Researcher: How does a minibinder hold on to a surface where small, nonpolar side chains lie among charged ones? That is the problem on the helices of NifW, the nitrogenase-stabilizing/protective protein from Amycolatopsis.

The target sequence is: MAAALKTTSASSPSSPPRAAAVVRAFTTTPSGGYQHPVLAAASALATANRTRAQVHRVLGDPDADAHAITAAIRAQQRGDAACAALIDRIDRWGAVELPQRRTGVLHTESLGQLIERLVIVWMRGQLLAEDRHEPADPQVRLAARQLGELARAYDDLVTDLLLGRRQLPVFQTSAGPDGMA

The starting binder, with 94 residues, is: EEEEEEEEEKEEEKEEEKAELIEELREALQELEEFIVALRAMAGGGSGGDSDDDDDDDDDDEDYDEEMERYIKFMLLVMEELMEEIRERLERLR

A model of the two together, with the target as the first chain:
Amino acid sequence: MAAALKTTSASSPSSPPRAAAVVRAFTTTPSGGYQHPVLAAASALATANRTRAQVHRVLGDPDADAHAITAAIRAQQRGDAACAALIDRIDRWGAVELPQRRTGVLHTESLGQLIERLVIVWMRGQLLAEDRHEPADPQVRLAARQLGELARAYDDLVTDLLLGRRQLPVFQTSAGPDGMA
Amino acid sequence: EEEEEEEEEKEEEKEEEKAELIEELREALQELEEFIVALRAMAGGGSGGDSDDDDDDDDDDEDYDEEMERYIKFMLLVMEELMEEIRERLERLR
Repeated sequence: MAAALKTTSASSPSSPPRAAAVVRAFTTTPSGGYQHPVLAAASALATANRTRAQVHRVLGDPDADAHAITAAIRAQQRGDAACAALIDRIDRWGAVELPQRRTGVLHTESLGQLIERLVIVWMRGQLLAEDRHEPADPQVRLAARQLGELARAYDDLVTDLLLGRRQLPVFQTSAGPDGMA
Repeated sequence: EEEEEEEEEKEEEKEEEKAELIEELREALQELEEFIVALRAMAGGGSGGDSDDDDDDDDDDEDYDEEMERYIKFMLLVMEELMEEIRERLERLR
């Protein structure tokens, strides 16, 4: 009954996976073979964000009692920390494996932040599709287009990174030396 | 003389990078096509199943998880958008 789709490993281990492979990773269980580290983190990010959505439902339930709300707040904090750690793992991978040429145009977000945005937009679209019965629902179609546009931008960035036309900012961490996040 | 050699080397590097990118995009397109076929098979479309030769027109009444079906349709929409982007990119690199 669980219709888990098999996925193949992404491209070479030293290049970022393309958006299509990243989005496929949101919904698939690793097949047990080698998996690109960015894809593994993206899959974990998708799982963490599904949990955050469930936590959000509890926090929005007007009948939830104080214990349920307190537990949900703590689950939210744990989920936020888990997502930050996964973003950091992606960014550490990028710091090691991506070209370090400083001649390209500086991009505004880190690779991990962009992948989390893909997860969030995908999850919104999936929740809308689960909530609506009609495949032609305009909101579901819009969500798919929004994800496609973001995926196109991500692929353009990957192309530019590999060609040296762009570079990523220095690590964004929620807890730098001065950070108290 | 030296300028001409440097320009030739830069042009060769550019052509190699472009060829590598084109190859990566073609591989991504092929992977997407395979994934779309798998998604359509899971959705129970007429060509569904891995049946040997009795993929008959019987009853698409297999017990689809209704949530799974809507999920697959959303993923198909997304994958079609991604394929179109890759095709457009390949045309520009052509």

Modeller: Every structure and outcome here is computed, with no binding measured. Each step makes swaps in the baseline, meaning the best binder so far.

Researcher: Would E66L be expected to raise or lower binding?

Modeller: Neither, most likely. This position on the binder's second helix makes no lasting target contact as glutamate or leucine, so the added hydrophobic surface has no partner. The baseline stays.

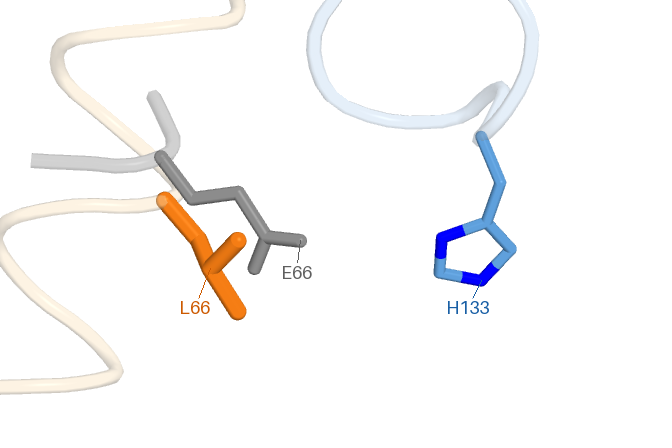
E66L near target H133, with the old side chain gray, the new one orange and target residues blue. Each close-up shows one of several predicted models, with close polar atoms joined by dashes; only those that persist from model to model count as bonds in the text.

Researcher: What is your verdict on F35Y with F74L?

Modeller: A large predicted hindrance. In the baseline, F35 on the first helix rests against target R24, while F74 on the second nestles among target W122, G125, Q126, A129, A143 and A144. The variant has no reliable placement, and this step cannot apportion blame. Both swaps are dropped.

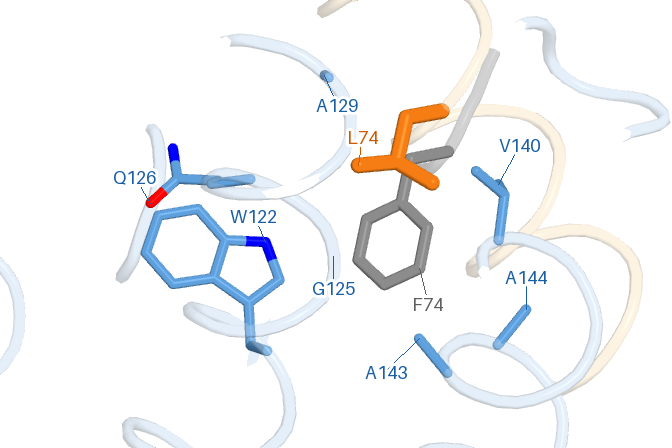
F74L with target W122, G125, Q126, A129, A143 and A144.

Researcher: Suppose F35Y goes in alone. What happens?

Modeller: Probably little change, so it is not kept. Tyrosine lies against target R24 as phenylalanine does, and either ring suits arginine's long side chain. That points to F74L as the likely trouble in the pair.

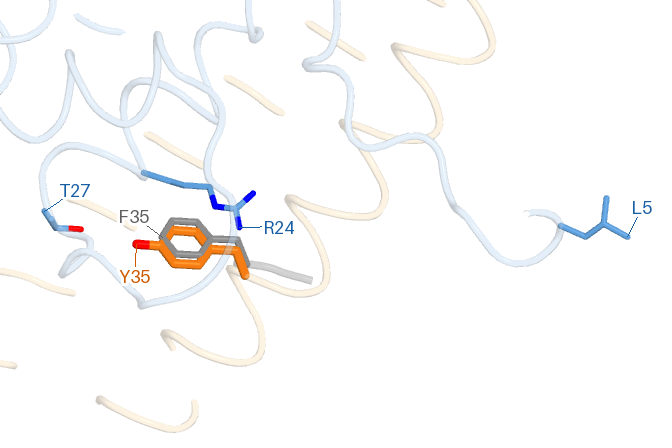
F35Y with target L5, R24 and T27.

Researcher: Should F74S raise or lower binding?

Modeller: Lower it, most likely, and we discard it. The model cannot dock the binder with confidence. Small target residues such as G125 and A144 leave room for a broad ring, and I infer that neither serine nor leucine fills it as well.

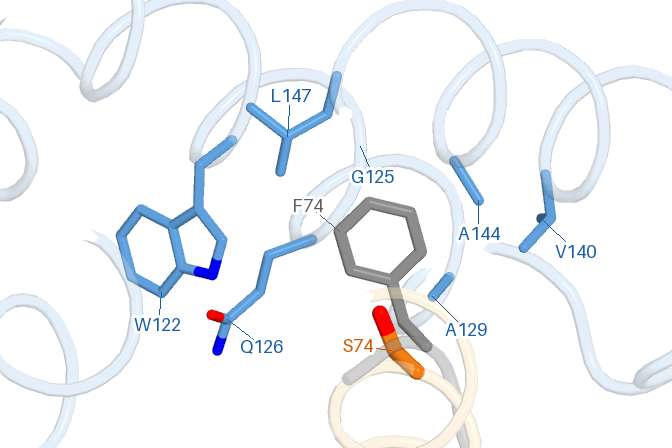
F74S, laid onto the earlier pose, with target W122, G125, Q126 and A144.

Researcher: Is L25M with Y71W a help or a hindrance?

Modeller: A hindrance, by prediction. Binder L25 has no persistent target contact, but Y71 hydrogen-bonds to target T27 and leans on T27, W122 and Q126. With both swapped, the placement becomes uncertain. Tryptophan is bulkier and lacks the hydroxyl, which may matter, though methionine could contribute too. Neither is kept.

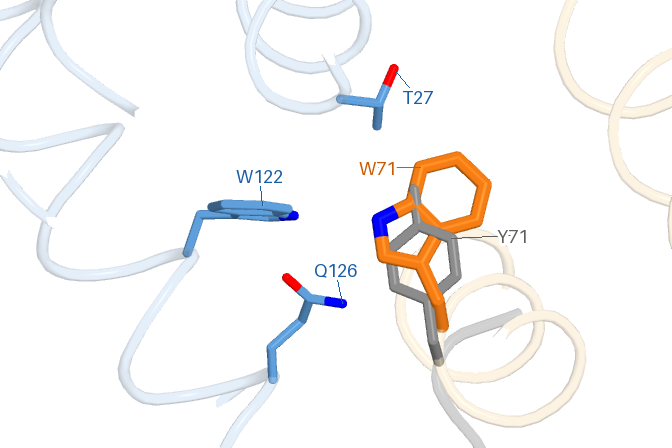
Y71W with target T27, W122 and Q126.

Researcher: What would happen with R89L?

Modeller: Binding would likely improve greatly, making this the new baseline. R89, late in the second helix, has no steady partner, and leucine only grazes target R18, D155, D156 and T159. Elsewhere, binder L21 gains packing on target L162 and L163, and binder E17 pairs with target R101, while binder R70, Y71 and F74 lose some packing. Leucine may help this end settle, but its light contacts hardly explain so large a gain.

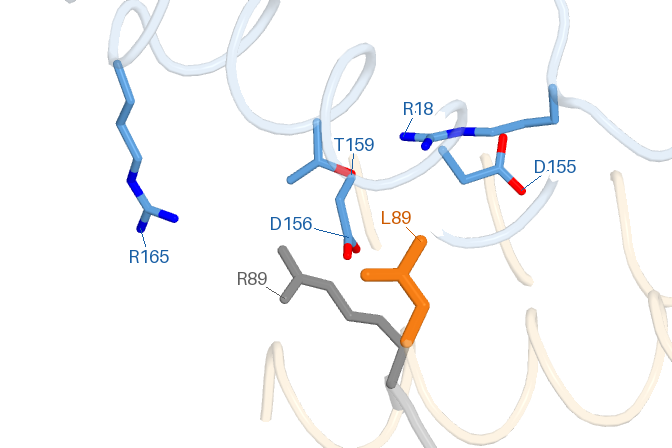
R89L with target R18, D155, D156 and T159.

Researcher: Would L89V move binding up or down?

Modeller: Sharply down, the model says, so leucine stays. Valine loses even those light contacts. Binder L21 also leaves target L162, and the salt bridge from binder R92 to target D156 breaks. Being uncharged is apparently not enough: valine is shorter and less comfortable in a helix.

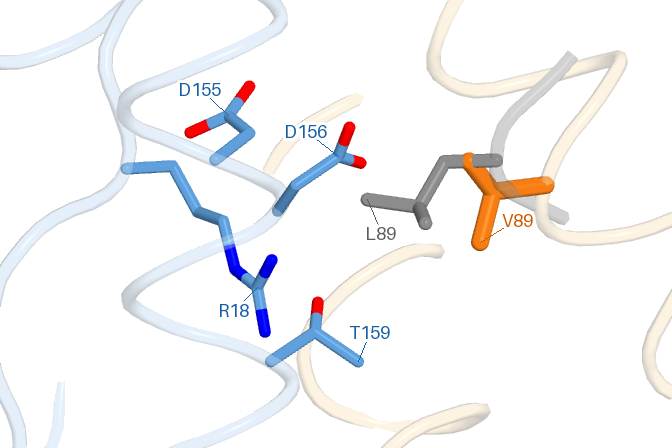
L89V with target R18, D155, D156 and T159.

Researcher: How do you judge E27F with D61Q?

Modeller: A major predicted hindrance, and both are dropped. Binder E27 brushes target A10 and S11, whereas phenylalanine brushes target R152. Position 61 goes from no stable contact to skimming target T29. Binder L21 and M79 lose their packing on target L162 and R24, respectively. These contacts do not reveal which swap is responsible.

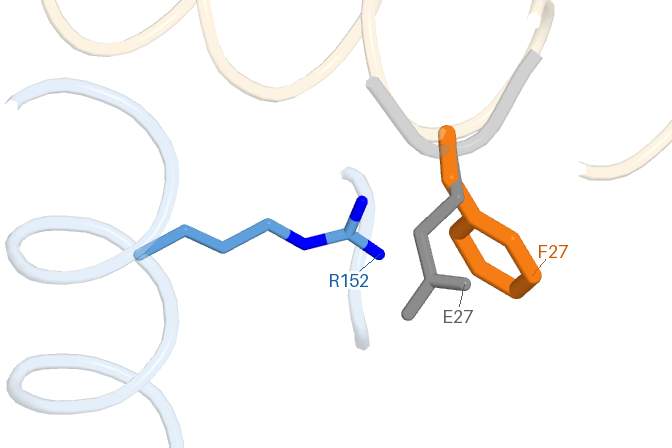
E27F with target R152, the old binder laid onto the new pose.

Researcher: Suppose we introduce E17L and L21W.

Modeller: Binding would probably weaken, so the baseline holds. On the first helix, position 17 trades its salt bridge with target R101 for a faint touch on target L162 and L163. Tryptophan at 21 keeps target L162, leaves L163, adds R18 and V158, and hydrogen-bonds to T159. Extra contacts need not mean a better fit, though either swap could carry the cost.

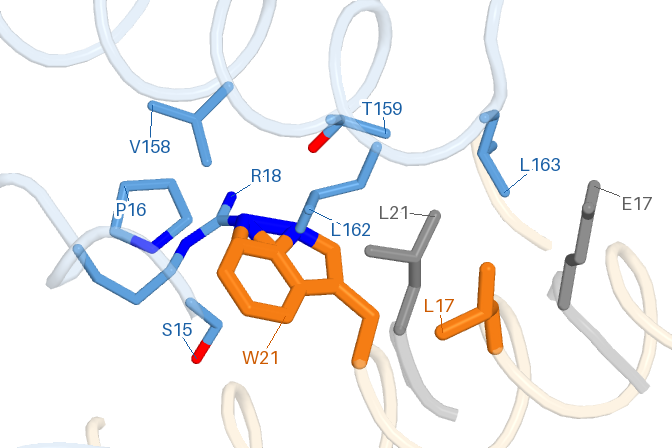
L21W and E17L with target R18, V158, T159, L162 and L163.

Researcher: Do you expect L21Q with E69R to raise or lower binding?

Modeller: Raise it, most likely, and both enter the baseline. Where leucine packs on target L162 and L163, glutamine packs on T159 and L162 and hydrogen-bonds to R18 and T159. Its amide suits this boundary between polar and greasy surface. Binder E85 gains target A151, while binder E17 loses target R101. Position 69 has no steady contact either way, but the swap makes this acidic binder less negative, so neither can take sole credit.

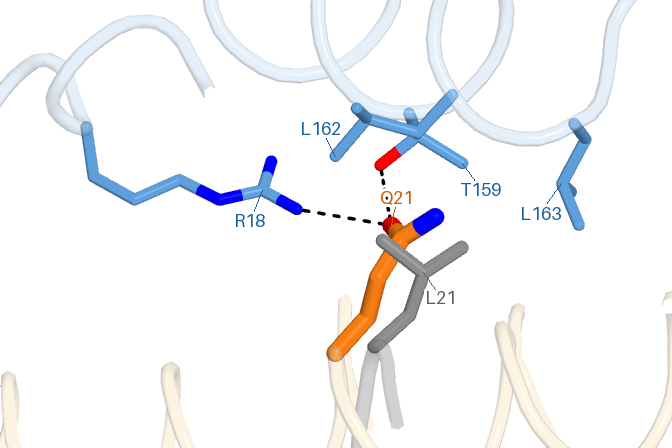
L21Q with target R18, T159, L162 and L163.

Researcher: Does L82F help or hinder?

Modeller: It is predicted to hinder badly, and leucine stays. Binder L82, on the second helix, sits against target A20 and V23. Phenylalanine also reaches target G148 and A151, but the binder shifts and its Q21 loses both hydrogen bonds. The ring seems too large to fit without displacing the binder.

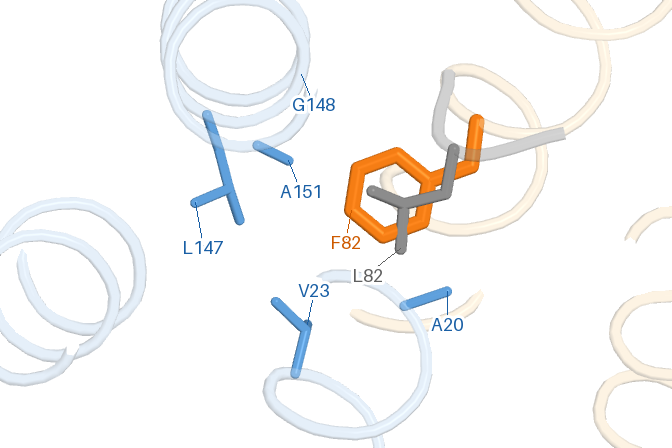
L82F with target A20, V23, G148 and A151.

Researcher: What if L77M is introduced?

Modeller: Binding would probably weaken a great deal, so it is set aside. Binder L77 only skirts target P135, V140, R141 and A144, yet with methionine no trustworthy pose emerges. Leucine's compact shape may support this edge, but the contacts leave the size of the loss unexplained.

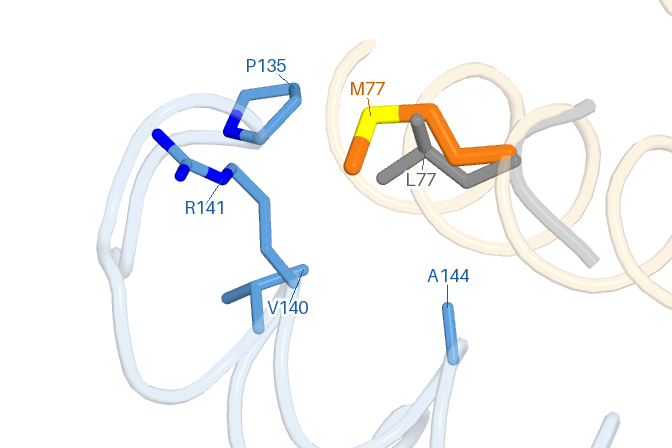
L77M, laid onto the earlier pose, with target P135, V140, R141 and A144.

Researcher: Which way would E81I take binding?

Modeller: Far lower, most likely, so glutamate remains. Both side chains pack on target A144 and R145, but with isoleucine the binder sits differently. A flexible acid may suit the neighboring arginine better than a rigid, branched hydrocarbon, even without a modelled salt bridge.

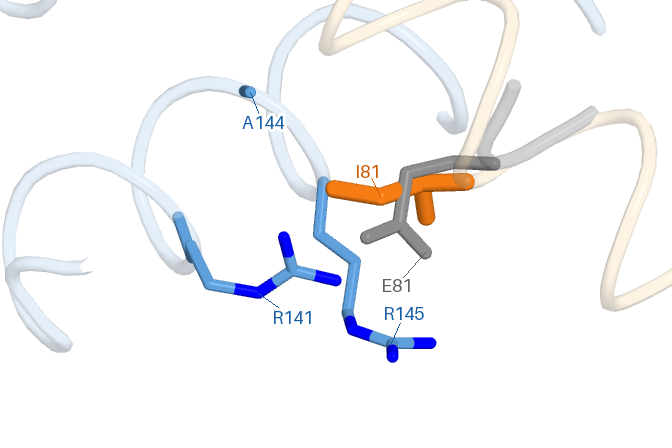
E81I with target R141, A144 and R145, the old binder laid onto the new pose.

Researcher: And your verdict on F35W?

Modeller: A severe hindrance in the prediction, and it is dropped. Position 35 loses its hold on target R24 and finds no steady replacement, and binder M79 loses R24 too. Since tyrosine is tolerated, I infer that a single ring fits where a fused pair does not.

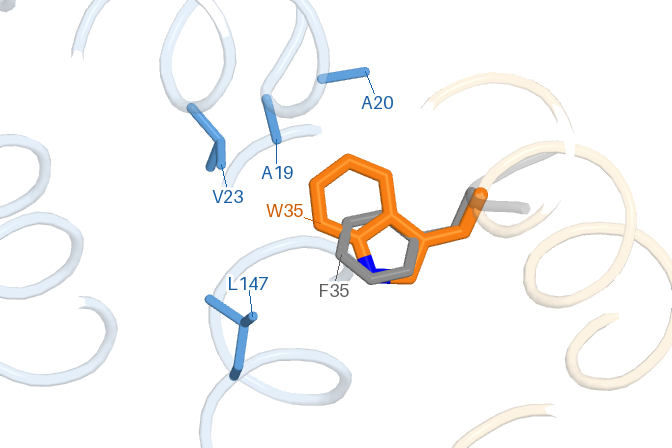
F35W with target A19, A20, V23 and L147, the old binder laid onto the new pose.

Researcher: Suppose K14E and E85Q go in together.

Modeller: Probably little change, so neither is adopted. Binder position 14 goes from grazing target L163 to a salt bridge with target R165, though binder K18 now sits near that like charge. Glutamine at 85 removes a close approach to acidic target D155, keeps R152 and exchanges A151 for G148. Binder E88 loses its salt bridge to target R152. The gains and losses may cancel.

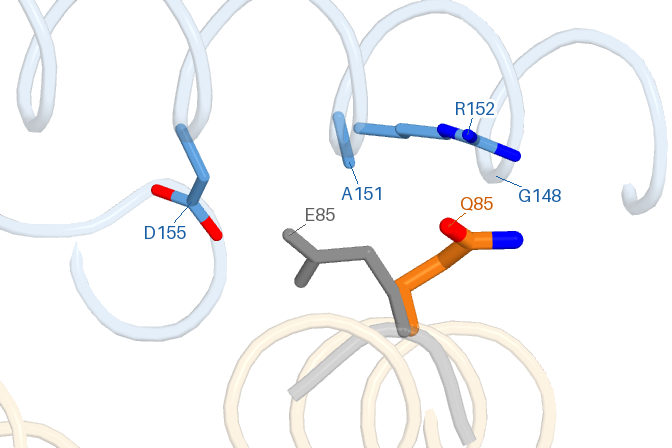
E85Q with target G148, A151, R152 and D155.

Researcher: Would Q21I raise or lower binding?

Modeller: Neither, in all likelihood, so glutamine stays. Isoleucine gives up the hydrogen bonds to target R18 and T159 but packs on T159, L162 and L163. Packing can apparently substitute for those bonds, which cautions against crediting them for the earlier gain.

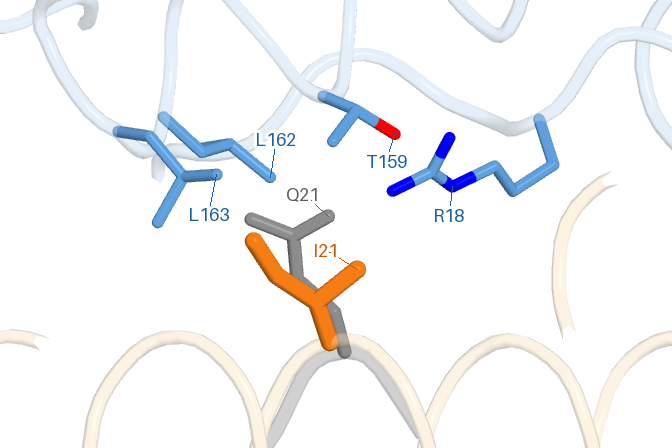
Q21I with target R18, T159, L162 and L163.

Researcher: Which design comes out best overall?

Modeller: The one carrying R89L, L21Q and E69R. It is predicted to bind far better than the start, with a confidently modelled interface.

Its sequence is: EEEEEEEEEKEEEKEEEKAEQIEELREALQELEEFIVALRAMAGGGSGGDSDDDDDDDDDDEDYDEEMRRYIKFMLLVMEELMEEIRELLERLR

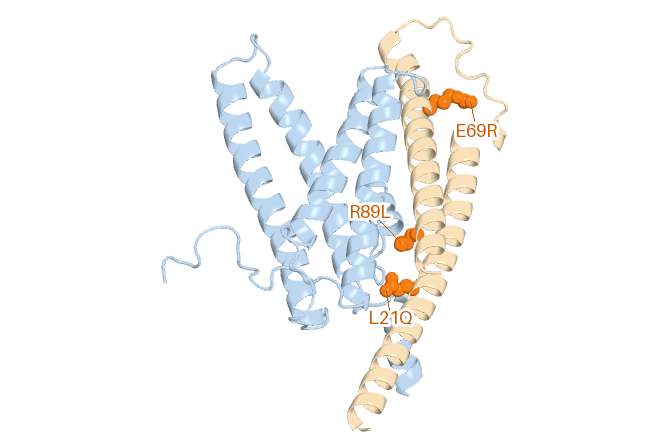
The whole final complex, with the target pale blue, the binder pale orange and side chains that differ from the start as orange spheres.

Researcher: So what does this target want from a binder?

Modeller: The predictions favor nonpolar side chains of particular sizes along the second helix: phenylalanine at 74 against target G125, A143 and A144, leucine at 82 against target A20 and V23, and leucines at 77 and 89. Glutamate is preferred at 81, beside target R145. On the first helix, they favor phenylalanine or tyrosine at 35 against target R24, and glutamine or isoleucine at 21 against target T159 and L162.

Modelled salt bridges surround this core, including binder E24 to target R18, binder E31 to target R24 and binder R92 to target D156, though no step isolates their value. The predictions argue against shrinking 74 or 89, enlarging the ring at 35 to tryptophan, or placing phenylalanine at 82, methionine at 77 or isoleucine at 81. Here they favor a matching shape over added bulk or greasiness.